The target was a SmpA/OmlA domain-containing lipoprotein from Pseudomonas sp. ICMP 460, or possibly one domain of it. Its site combined a largely hydrophobic helical region near the N-terminus, the loops around it, and a strand near the C-terminus. The binder was an antibody Fv. All the structures and effects on binding described here came from prediction, so they are presumably sensible estimates, but none was measured.

Target sequence: MLVLTGCSVIERVATLMAFGDHPVYVKAAEAASIQQDLLAIQQPDRVTPAGGGASQCFDYTLRNKSKTRSFYVAFTETAGVSAYGFSKCAKT

Starting antibody: VH: EVQLLESGGGLVQPGGSLRLSCAASGFTFSSHAMSWVRQAPGKGLEWVSAINPNSGNAYYADSVKGRFTISRDNSKNTLYLQMNSLRAEDTAVYYCVKEADAAGYYDPTNSKSWGRGTTVTVSS VL: QSVLTQPPSVSEAPGQRVTIACSGSSSNIGGGVVSWYQQLPGKAPTLLIYYNDKRPSGVSDRFSGSKSGTSASLAISGLQSEDEADYYCAATDGIIREYVFGGGTKVTVL

The two are predicted to dock like this:
């Protein structure tokens, strides 16, 4: 069984209340963001292939006061944001 | 078997108040987050509010924030929604919802359950 | 006016396949997971799909979900008269910071 964050609505909303103002999150959630936009805000902890082609995936640890949360941003081969979420990139 | 029985709905004038209750059984109530979801007549579903098992953390849709208060009494296995300053757009069936376990691990058998709903009508 | 957009209705003959689109944005479907709910006439909703493509115990494998980019889709294969219902997609939205539903799609079996 994979270790995941919970599935409940309250856990998802609570995470957004704690991290939804984080600059990395805000940039990832904006339409048309690109890889350079994320790098300009914060260097990722790790960069991995996104599972196909030259695509990359950034792993972040977002911090708000004493709280931390894993967060990933995946990019297309043209460096556009293709996905993001409060977990880690696939394949470590 | 999970059972969720909502009550406390009725007809109320704009500006009035109602308190909804949801009696829960068939699961460990104190271990699950709970939610209210509403459905206006002939319309779709709208999330209203959620509360964690500890009754200290509650979250609200902007449309009800400041007017509605979600609470729970784990000793009575009961969820509440206090609705103040009611408006016509609050007219809906209100569903009590048991959320999946909030333990932080994915559990595909830990499904979400809904009550039958209670009707709130806000009209002059 | 729903944050997530669904067609109001779809129809197909028994035994056929129907798909229901759910269109969102980068702030919701793009960065989250999608759930689907079935609401039979006169009944409360029930969970049909979670985590984009997972089925709870007891849900037929005729139901399948998928997500790509900022859109999601529910497919119903082998359409049966008991599948006549309203279907809702849902996700969290990071700008609004709420759980949001699509407007619902009525499935009719011809």
């Amino acid at each position: 069984m994979l270790v995941l964050t919970g599935c409940s609505v309250i856990e998802r909303v609570a995470t957004l209340m704690a991290f939804g103002d984080h600059p990395v999150y805000v940039k990832a959630a904006e339409a048309a963001s690109i890889q350079q936009d994320l790098l300009a805000i914060q260097q990722p902890d790790r960069v991995t292939p996104a599972g196909g082609g030259a695509s990359q995936c950034f792993d972040y640890t977002l911090r708000n006061k004493s709280k931390t949360r894993s967060f990933y941003v995946a990019f297309t081969e043209t460096a556009g944001v293709s996905a993001y979420g409060f977990s880690k990139c696939a394949k470590t | 078997e999970v059972q969720l029985l909502e009550s406390g709905g009725g007809l109320v004038q704009p500006g009035g108040s109602l308190r909804l209750s949801c009696a829960a059984s068939g699961f460990t109530f104190s271990s699950h987050a709970m939610s209210w979801v509403r459905q206006a007549p002939g319309k779709g579903l709208e999330w209203v509010s959620a509360i964690n098992p500890n009754s200290g953390n509650a979250y609200y849709a902007d449309s009800v924030k400041g007017r509605f208060t979600i609470s729970r009494d784990n000793s009575k296995n009961t969820l509440y929604l206090q609705m103040n300053s009611l408006r016509a757009e609050d007219t809906a069936v209100y569903y009590c919802v048991k959320e999946a376990d909030a333990a932080g691990y994915y559990d595909p058998t830990n499904s979400k359950s809904w009550g039958r709903g209670t009707t709130v009508t806000v009209s002059s | 006016q729903s944050v997530l957009t669904q067609p109001p209705s779809v129809s197909e003959a028994p035994g056929q396949r129907v798909t229901i689109a759910c269109s969102g944005s980068s702030s919701n479907i793009g960065g989250g997971v999608v759930s689907w709910y079935q609401q039979l006439p006169g009944k409360a909703p029930t969970l049909l799909i979670y985590y984009n493509d997972k089925r709870p115990s007891g849900v037929s494998d005729r139901f399948s979900g998928s997500k790509s980019g900022t859109s999601a889709s529910l497919a119903i294969s082998g359409l049966q008269s008991e599948d006549e219902a309203d279907y809702y997609c849902a996700a969290t939205d990071g700008i609004i910071r709420e759980y949001v539903f699509g407007g619902g799609t009525k499935v009719t079996v011809l």

Antibody residues carry the prefix H: or L: and are numbered sequentially along each chain, while target residues have no prefix. Each candidate was made from, and compared with, the best design up to that point, called the template.

The first candidate combined H:A102I, L:G31S and L:R97K. H:Ala102 in CDR-H3 had grazed Glu11, and L:Gly31 in CDR-L1 had grazed Tyr84 and Gly85. L:Arg97 in CDR-L3 had lain against Leu16, Met17 and Gly20, with a hydrogen bond to the Gly20 backbone and a salt bridge to Asp21. The candidate ranked far lower. It could not be placed reliably on the target, which left the responsible swap unknown.

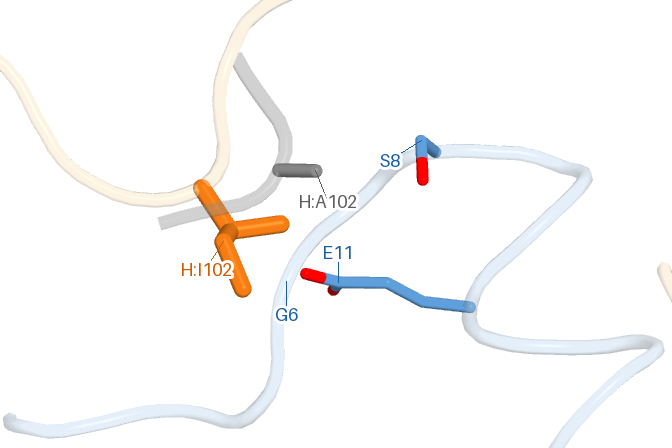
H:A102I laid onto the template's pose near Gly6, Ser8 and Glu11, with the old side chain gray, the new one orange and target residues blue. Each close-up shows one of several predicted models, with close polar atoms joined by dashes; the text goes by what most predictions agree on, which may be fewer bonds.

The second candidate carried H:Y106D, L:S26A and L:G94I. H:Tyr106 in CDR-H3 had rested on Leu4, and L:Gly94 in CDR-L3 had brushed Leu16 and Tyr25. L:Ser26 in CDR-L1 had hydrogen-bonded to the backbone of Ala29 and Ala31 and, through its own backbone, to Tyr84. Computed binding went down steeply, and no dependable pose emerged. A charge beside a leucine, a lost hydroxyl or added bulk could each have contributed.

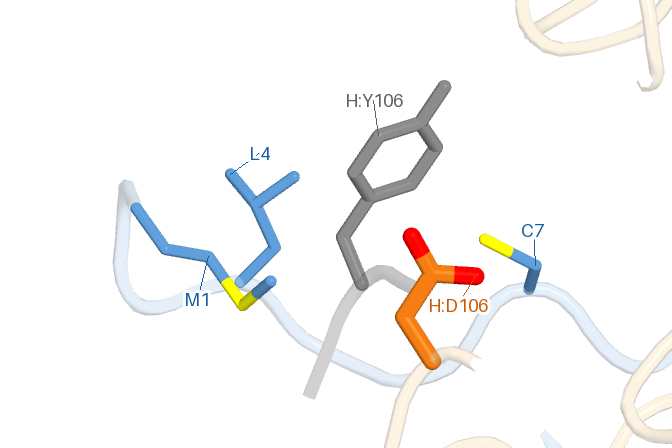
H:Y106D laid onto the template's pose near Met1, Leu4 and Cys7.

Next came H:P108D, L:G30P and L:R97K. H:Pro108 in CDR-H3 had made no lasting contact, L:Gly30 in CDR-L1 had skimmed Ala83 and Tyr84, and L:Arg97 had bridged to Asp21. Predicted affinity was much higher, and this candidate became the template. L:Pro30 settled against Tyr84 and formed a backbone-to-backbone hydrogen bond with it. L:Lys97 kept the packing and salt bridge but lost the bond to Gly20, while H:Asp108 stayed uninvolved. Proline restricts the backbone and may have held CDR-L1 in register with the target's strand, although its share of the gain was not isolated.

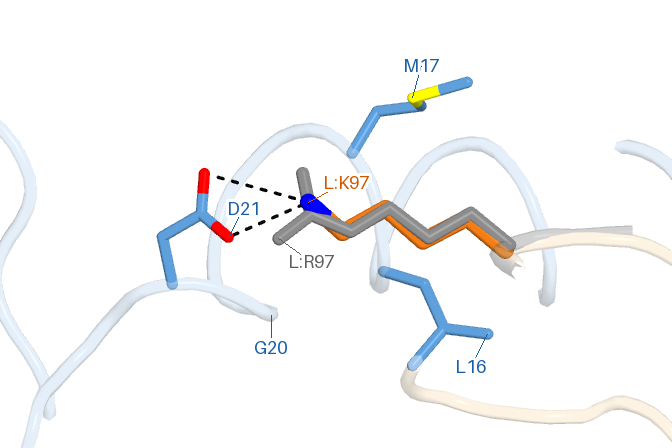
L:R97K with Leu16, Met17, Gly20 and Asp21.

The swap L:E98Y replaced a CDR-L3 glutamate that had only brushed Val13. Its predicted effect was strongly negative, and the complex lost any well-defined arrangement. So faint a contact did not explain the result; the ring may have crowded the helix or disturbed the loop.

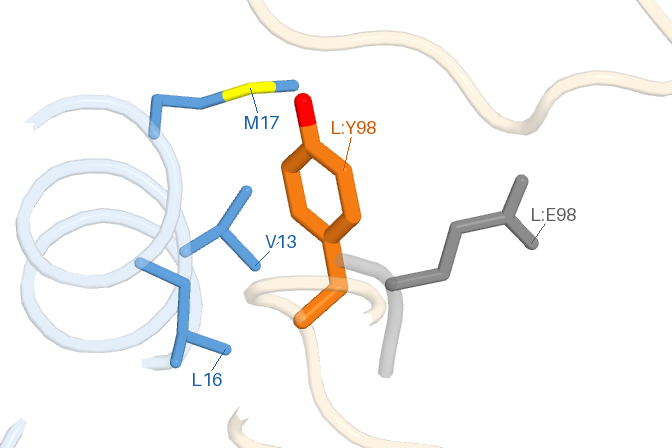
L:E98Y laid onto the template's pose near Val13, Leu16 and Met17.

H:A100F enlarged a CDR-H3 alanine that had lightly touched Ser8. This candidate ranked far below the template. The phenylalanine reached Cys7, but the pose shifted, suggesting that the ring could be housed only by displacing the target.

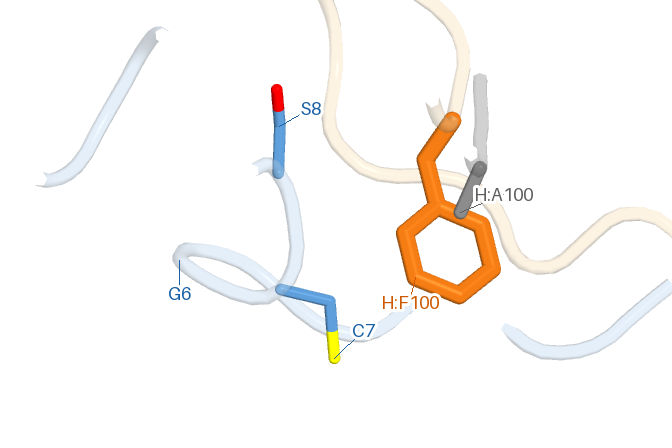
H:A100F with Gly6, Cys7 and Ser8.

Another candidate joined L:P30G, L:V33L and L:G94S. L:Pro30 had held Tyr84, L:Val33 in CDR-L1 had leaned on Arg12, and L:Gly94 had sat at the fringe of Leu16 and Tyr25. Predicted affinity was much lower, with no trustworthy placement. A looser CDR-L1 or crowding by the larger side chains might have been the cause.

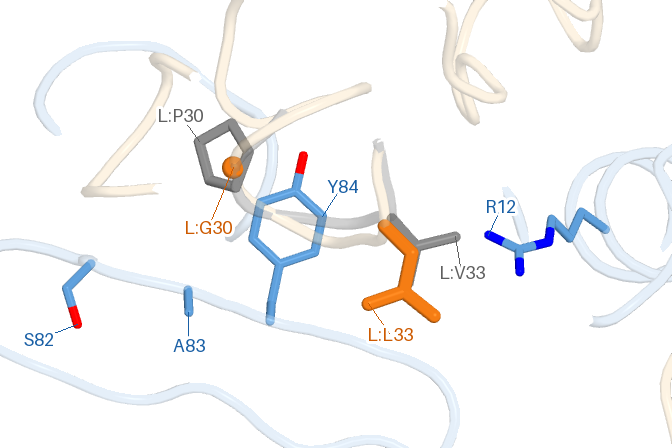
L:V33L and L:P30G laid onto the template's pose near Arg12, Ser82, Ala83 and Tyr84.

H:A50T, L:V33E and L:K97V were tried together. H:Ala50 in CDR-H2 had contacted Ile10, L:Val33 had contacted Arg12, and L:Lys97 had stretched past Leu16 and Met17 to Asp21. Computed binding went down sharply, and the pose was unresolved. Valine could not supply the salt bridge, and the other swaps put polar groups into packing positions. Any attraction between the new glutamate and Arg12 apparently failed to compensate.

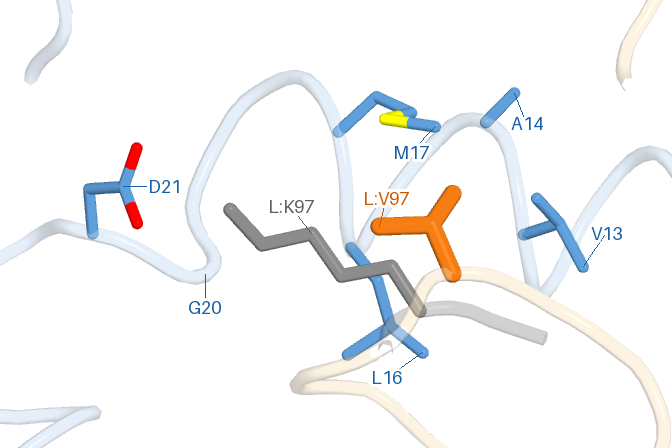
L:K97V laid onto the template's pose near Leu16, Met17, Gly20 and Asp21.

The following candidate held H:G104T, H:Y106N and L:K97R. In CDR-H3, H:Gly104 had grazed Val3 and Thr5, and H:Tyr106 had by then moved onto Thr5; L:Lys97 had paired with Asp21. The ranking was essentially unchanged, and the template stayed. Neither new heavy-chain residue kept a stable contact, while L:Arg97 retained the salt bridge and regained the Gly20 hydrogen bond. Unless opposing effects cancelled, either basic residue served, and the tyrosine contributed little.

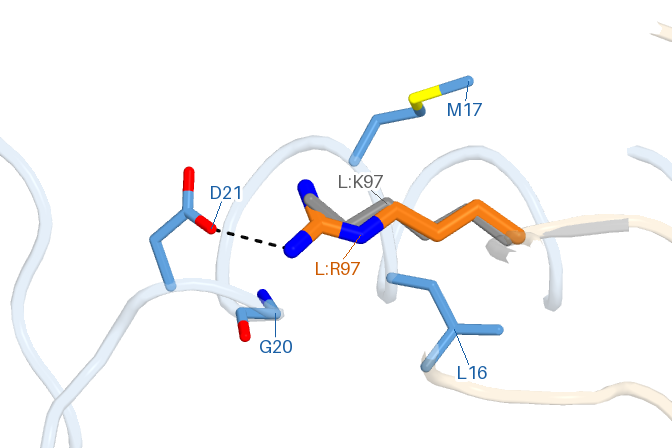
L:K97R with Leu16, Met17, Gly20 and Asp21.

Then came H:A102P, H:N110P and L:I96L. H:Ala102 had just reached Glu11, whereas H:Asn110 in CDR-H3 and L:Ile96 in CDR-L3 had no persistent partners. The predicted effect was positive, and all three swaps passed into a new template. None of the new residues touched the target steadily, but H:Tyr105 came to rest on Met1. The prolines may have stiffened CDR-H3 in a suitable shape, though direct contacts offered little explanation.

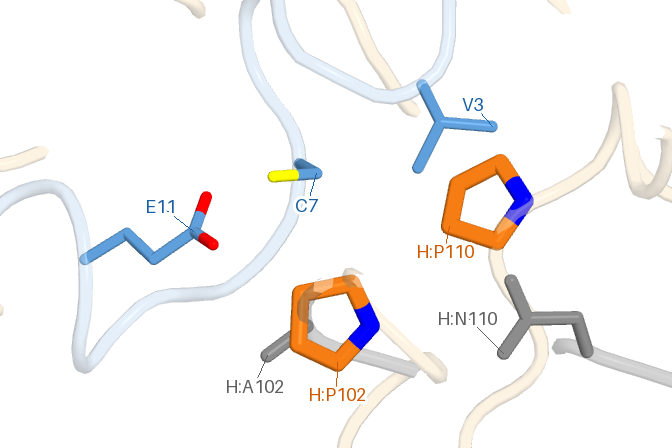
H:A102P and H:N110P with Val3, Cys7 and Glu11.

H:G104N, L:Y51F and L:G94A altered three lightly engaged positions. H:Gly104 had skimmed Val3, L:Tyr51 in CDR-L2 had skimmed Thr5 and Gly6, and L:Gly94 had bordered Leu16 and Tyr25. The candidate ranked much lower. L:Ala94 pressed against Tyr25, L:Phe51 remained marginal while extending to Cys7, H:Asn104 found no partner, and H:Tyr105 left Met1. These small changes did not account for the drop. Possibly CDR-L3 needed a backbone shape that glycine adopts most easily.

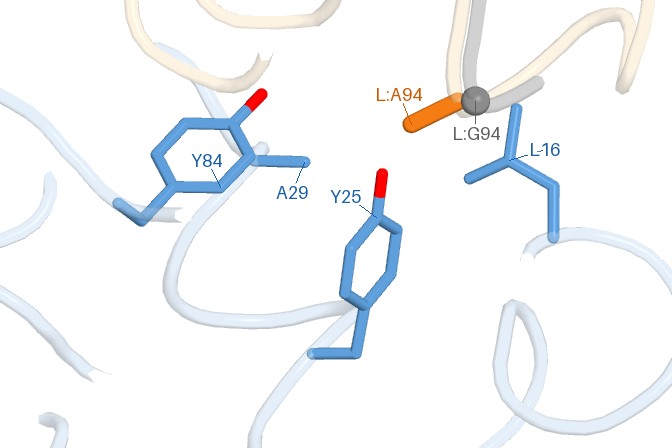
L:G94A with Leu16, Tyr25, Ala29 and Tyr84.

A further candidate combined L:P30G, L:V33G and L:E98Q, at residues that had respectively gripped Tyr84, leaned on Arg12 and brushed Val13. Computed binding went far down. L:Gly30 lost the hydrogen bond and snug fit with Tyr84, L:Gly33 let go of Arg12, and the H:Tyr105 contact with Met1 disappeared. L:Gln98 touched Val13 as faintly as before. The two glycines probably both loosened CDR-L1 and stripped it of packing surface.

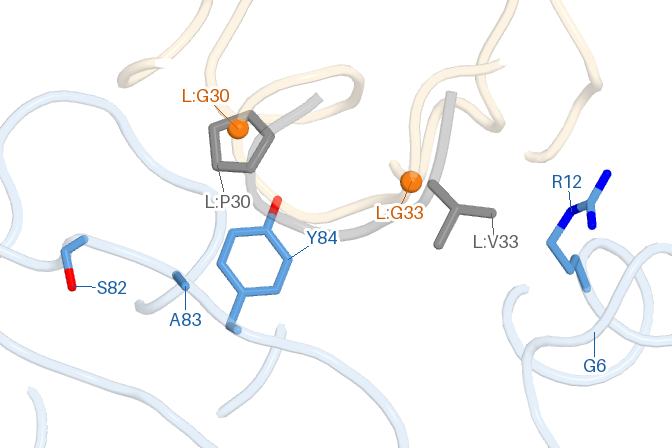
L:P30G and L:V33G with Arg12, Ser82, Ala83 and Tyr84.

L:S26D, L:S27I and L:G94I followed. L:Ser26 had bonded to Ala29, Ala31 and Tyr84, its neighbor L:Ser27 had grazed Tyr25, Ala29 and Tyr84, and L:Gly94 had grazed Leu16 and Tyr25. The predicted effect was heavily negative, leaving no credible pose. Aspartate would be a poor partner for backbone carbonyls, and the isoleucines may have competed for space around Tyr25.

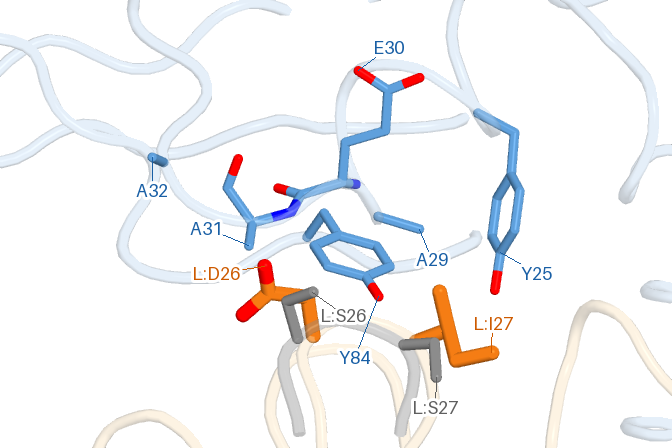
L:S26D and L:S27I laid onto the template's pose near Tyr25, Ala29, Ala31 and Tyr84.

The next set was H:K112R, L:P30G and L:G31F. H:Lys112 in CDR-H3 had touched Val9 lightly, L:Pro30 had bonded to Tyr84, and L:Gly31 had lain near Tyr84 and Gly85. Predicted affinity was far lower, and the placement was uncertain. Removing the proline while adding a large ring beside it plausibly spoiled the approach to the strand.

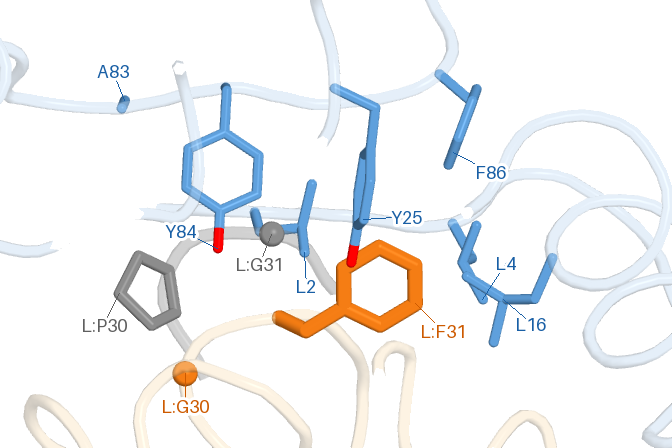
L:G31F and L:P30G with Leu16, Tyr25, Ala83, Tyr84 and Phe86.

H:D101E, L:S26T and L:G94R made up another candidate. H:Asp101 in CDR-H3 had lacked a regular partner, L:Ser26 had bonded to the target's backbone, and L:Gly94 had edged Leu16 and Tyr25. It ranked far lower and yielded no reliable complex. Arginine in place of glycine was the most drastic change and a natural suspect, although threonine's branch could also have interfered.

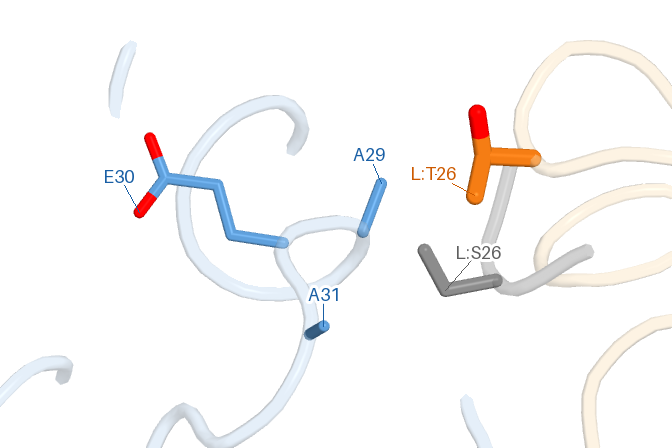
L:S26T with Ala29, Glu30 and Ala31.

L:S26K on its own replaced the serine that had bonded to Ala29, Ala31 and Tyr84. Computed binding went down. The lysine lay along Glu30, Ala31 and Val81 and kept the bonds to Ala31 and Tyr84, but the bond to Ala29 was gone, as was the H:Tyr105 contact with Met1. The extra surface may not have repaid the cost of confining a long, flexible, charged side chain.

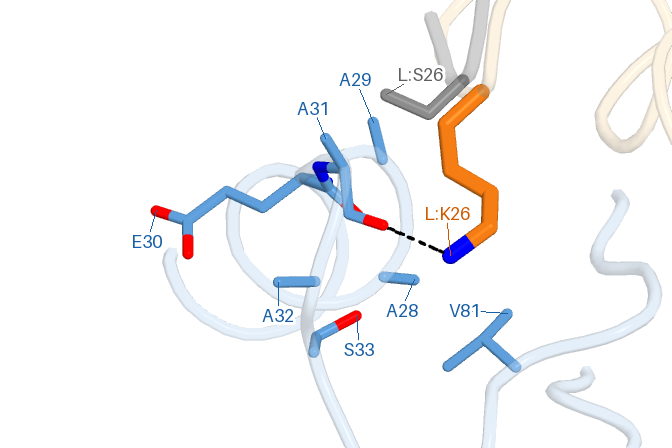
L:S26K with Ala29, Glu30, Ala31 and Val81.

L:S26P substituted a ring for the same hydrogen-bonding serine. Predicted affinity stayed about level, and the swap was not kept. Proline gave up the bonds to Ala29 and Ala31 but nestled against Glu30 and Ala31 and preserved the backbone bond to Tyr84. Compact packing and rigidity apparently could stand in for the hydroxyl. H:Tyr105 again left Met1, which suggested that this contact mattered little.

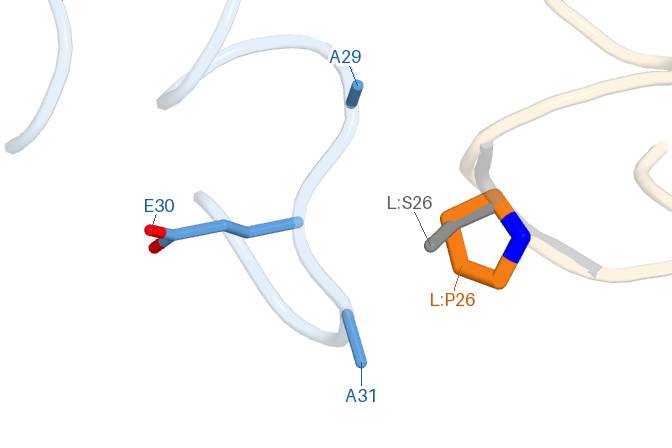
L:S26P with Ala29, Glu30 and Ala31.

H:E99D shortened a CDR-H3 glutamate that had rested against Val9. The predicted effect was neutral, so the template stood. Aspartate contacted Ser8 and Val9 and hydrogen-bonded to the backbone of Val9 and Ile10, while H:Tyr105 lost Met1. A carboxylate suits the exposed amides at the start of a helix, but the cost of shedding its water may have offset the new bonds.

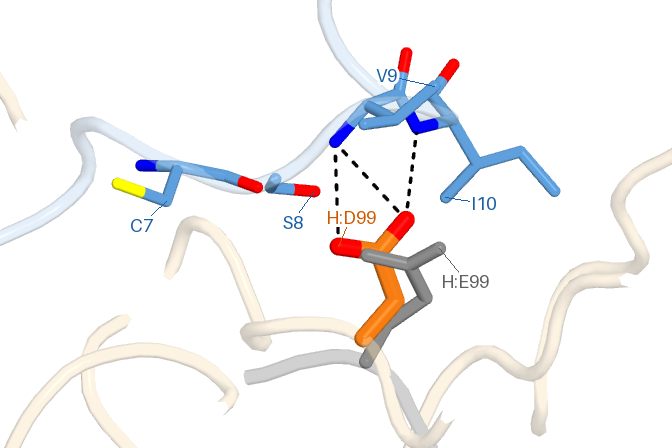
H:E99D with Cys7, Ser8, Val9 and Ile10.

H:N52Y changed a CDR-H2 asparagine that had touched Ile10. Predicted affinity was higher, and the swap was carried forward. Tyrosine kept Ile10, extended over Glu11 and Ala14, and hydrogen-bonded to Glu11. Elsewhere L:Tyr51 settled on Cys7 and H:Tyr105 left Met1. The ring probably suited this helical face because it covered nonpolar surface while offering a hydroxyl to the acidic residue.

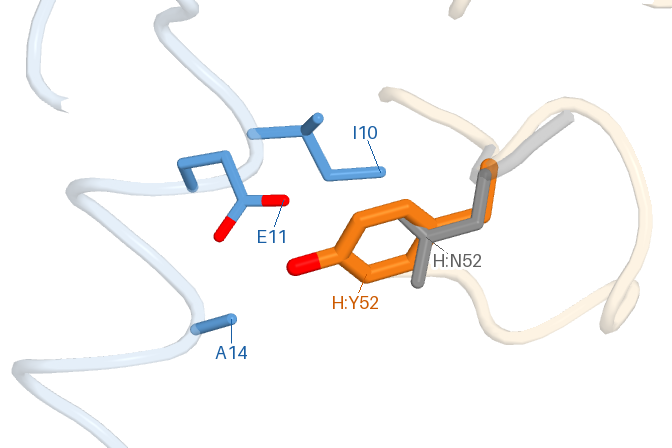
H:N52Y with Ile10, Glu11 and Ala14.

That candidate was the best overall, ranking far higher than the starting antibody, with a confidently modelled interface. It carried H:N52Y, H:A102P, H:P108D, H:N110P, L:G30P, L:I96L and L:R97K.

Final antibody: VH: EVQLLESGGGLVQPGGSLRLSCAASGFTFSSHAMSWVRQAPGKGLEWVSAIYPNSGNAYYADSVKGRFTISRDNSKNTLYLQMNSLRAEDTAVYYCVKEADPAGYYDDTPSKSWGRGTTVTVSS VL: QSVLTQPPSVSEAPGQRVTIACSGSSSNIPGGVVSWYQQLPGKAPTLLIYYNDKRPSGVSDRFSGSKSGTSASLAISGLQSEDEADYYCAATDGILKEYVFGGGTKVTVL

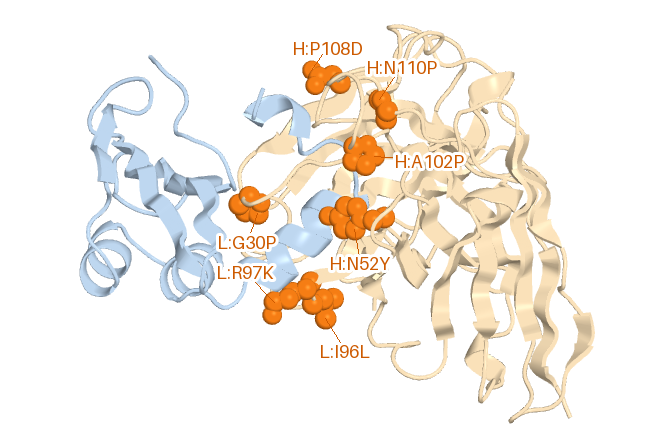
The whole final complex, with the target pale blue, the antibody pale orange and side chains that differ from the start as orange spheres.

The predictions favored a binder that wrapped the hydrophobic helix in small and aromatic side chains. H:Ala33 and H:Ala50 met Ile10, H:Trp47 and H:Tyr59 covered Val13, and L:Tyr99 and an acidic residue at H:99 met Val9, with L:Val33 and L:Thr92 against Arg12. Tyrosine at H:52, spanning Ile10, Glu11 and Ala14, was the only swap shown to help by itself. Beyond the helix, the favored designs had a long basic side chain at L:97 for Asp21, proline at L:30 against Tyr84, and a compact serine or proline at L:26. Prolines in CDR-H3 accompanied a gain, while that loop's shifting contacts with the N-terminus seemed dispensable.

The predictions disfavored aromatic rings at H:100 and L:98, and lysine at L:26. Every candidate that replaced L:Pro30, L:Gly31, L:Val33 or L:Gly94 also ranked far lower, though always with other swaps present. Here a faint contact did not imply spare room, and the safer course was to keep those light-chain residues and add aromatic surface where the helix could receive it.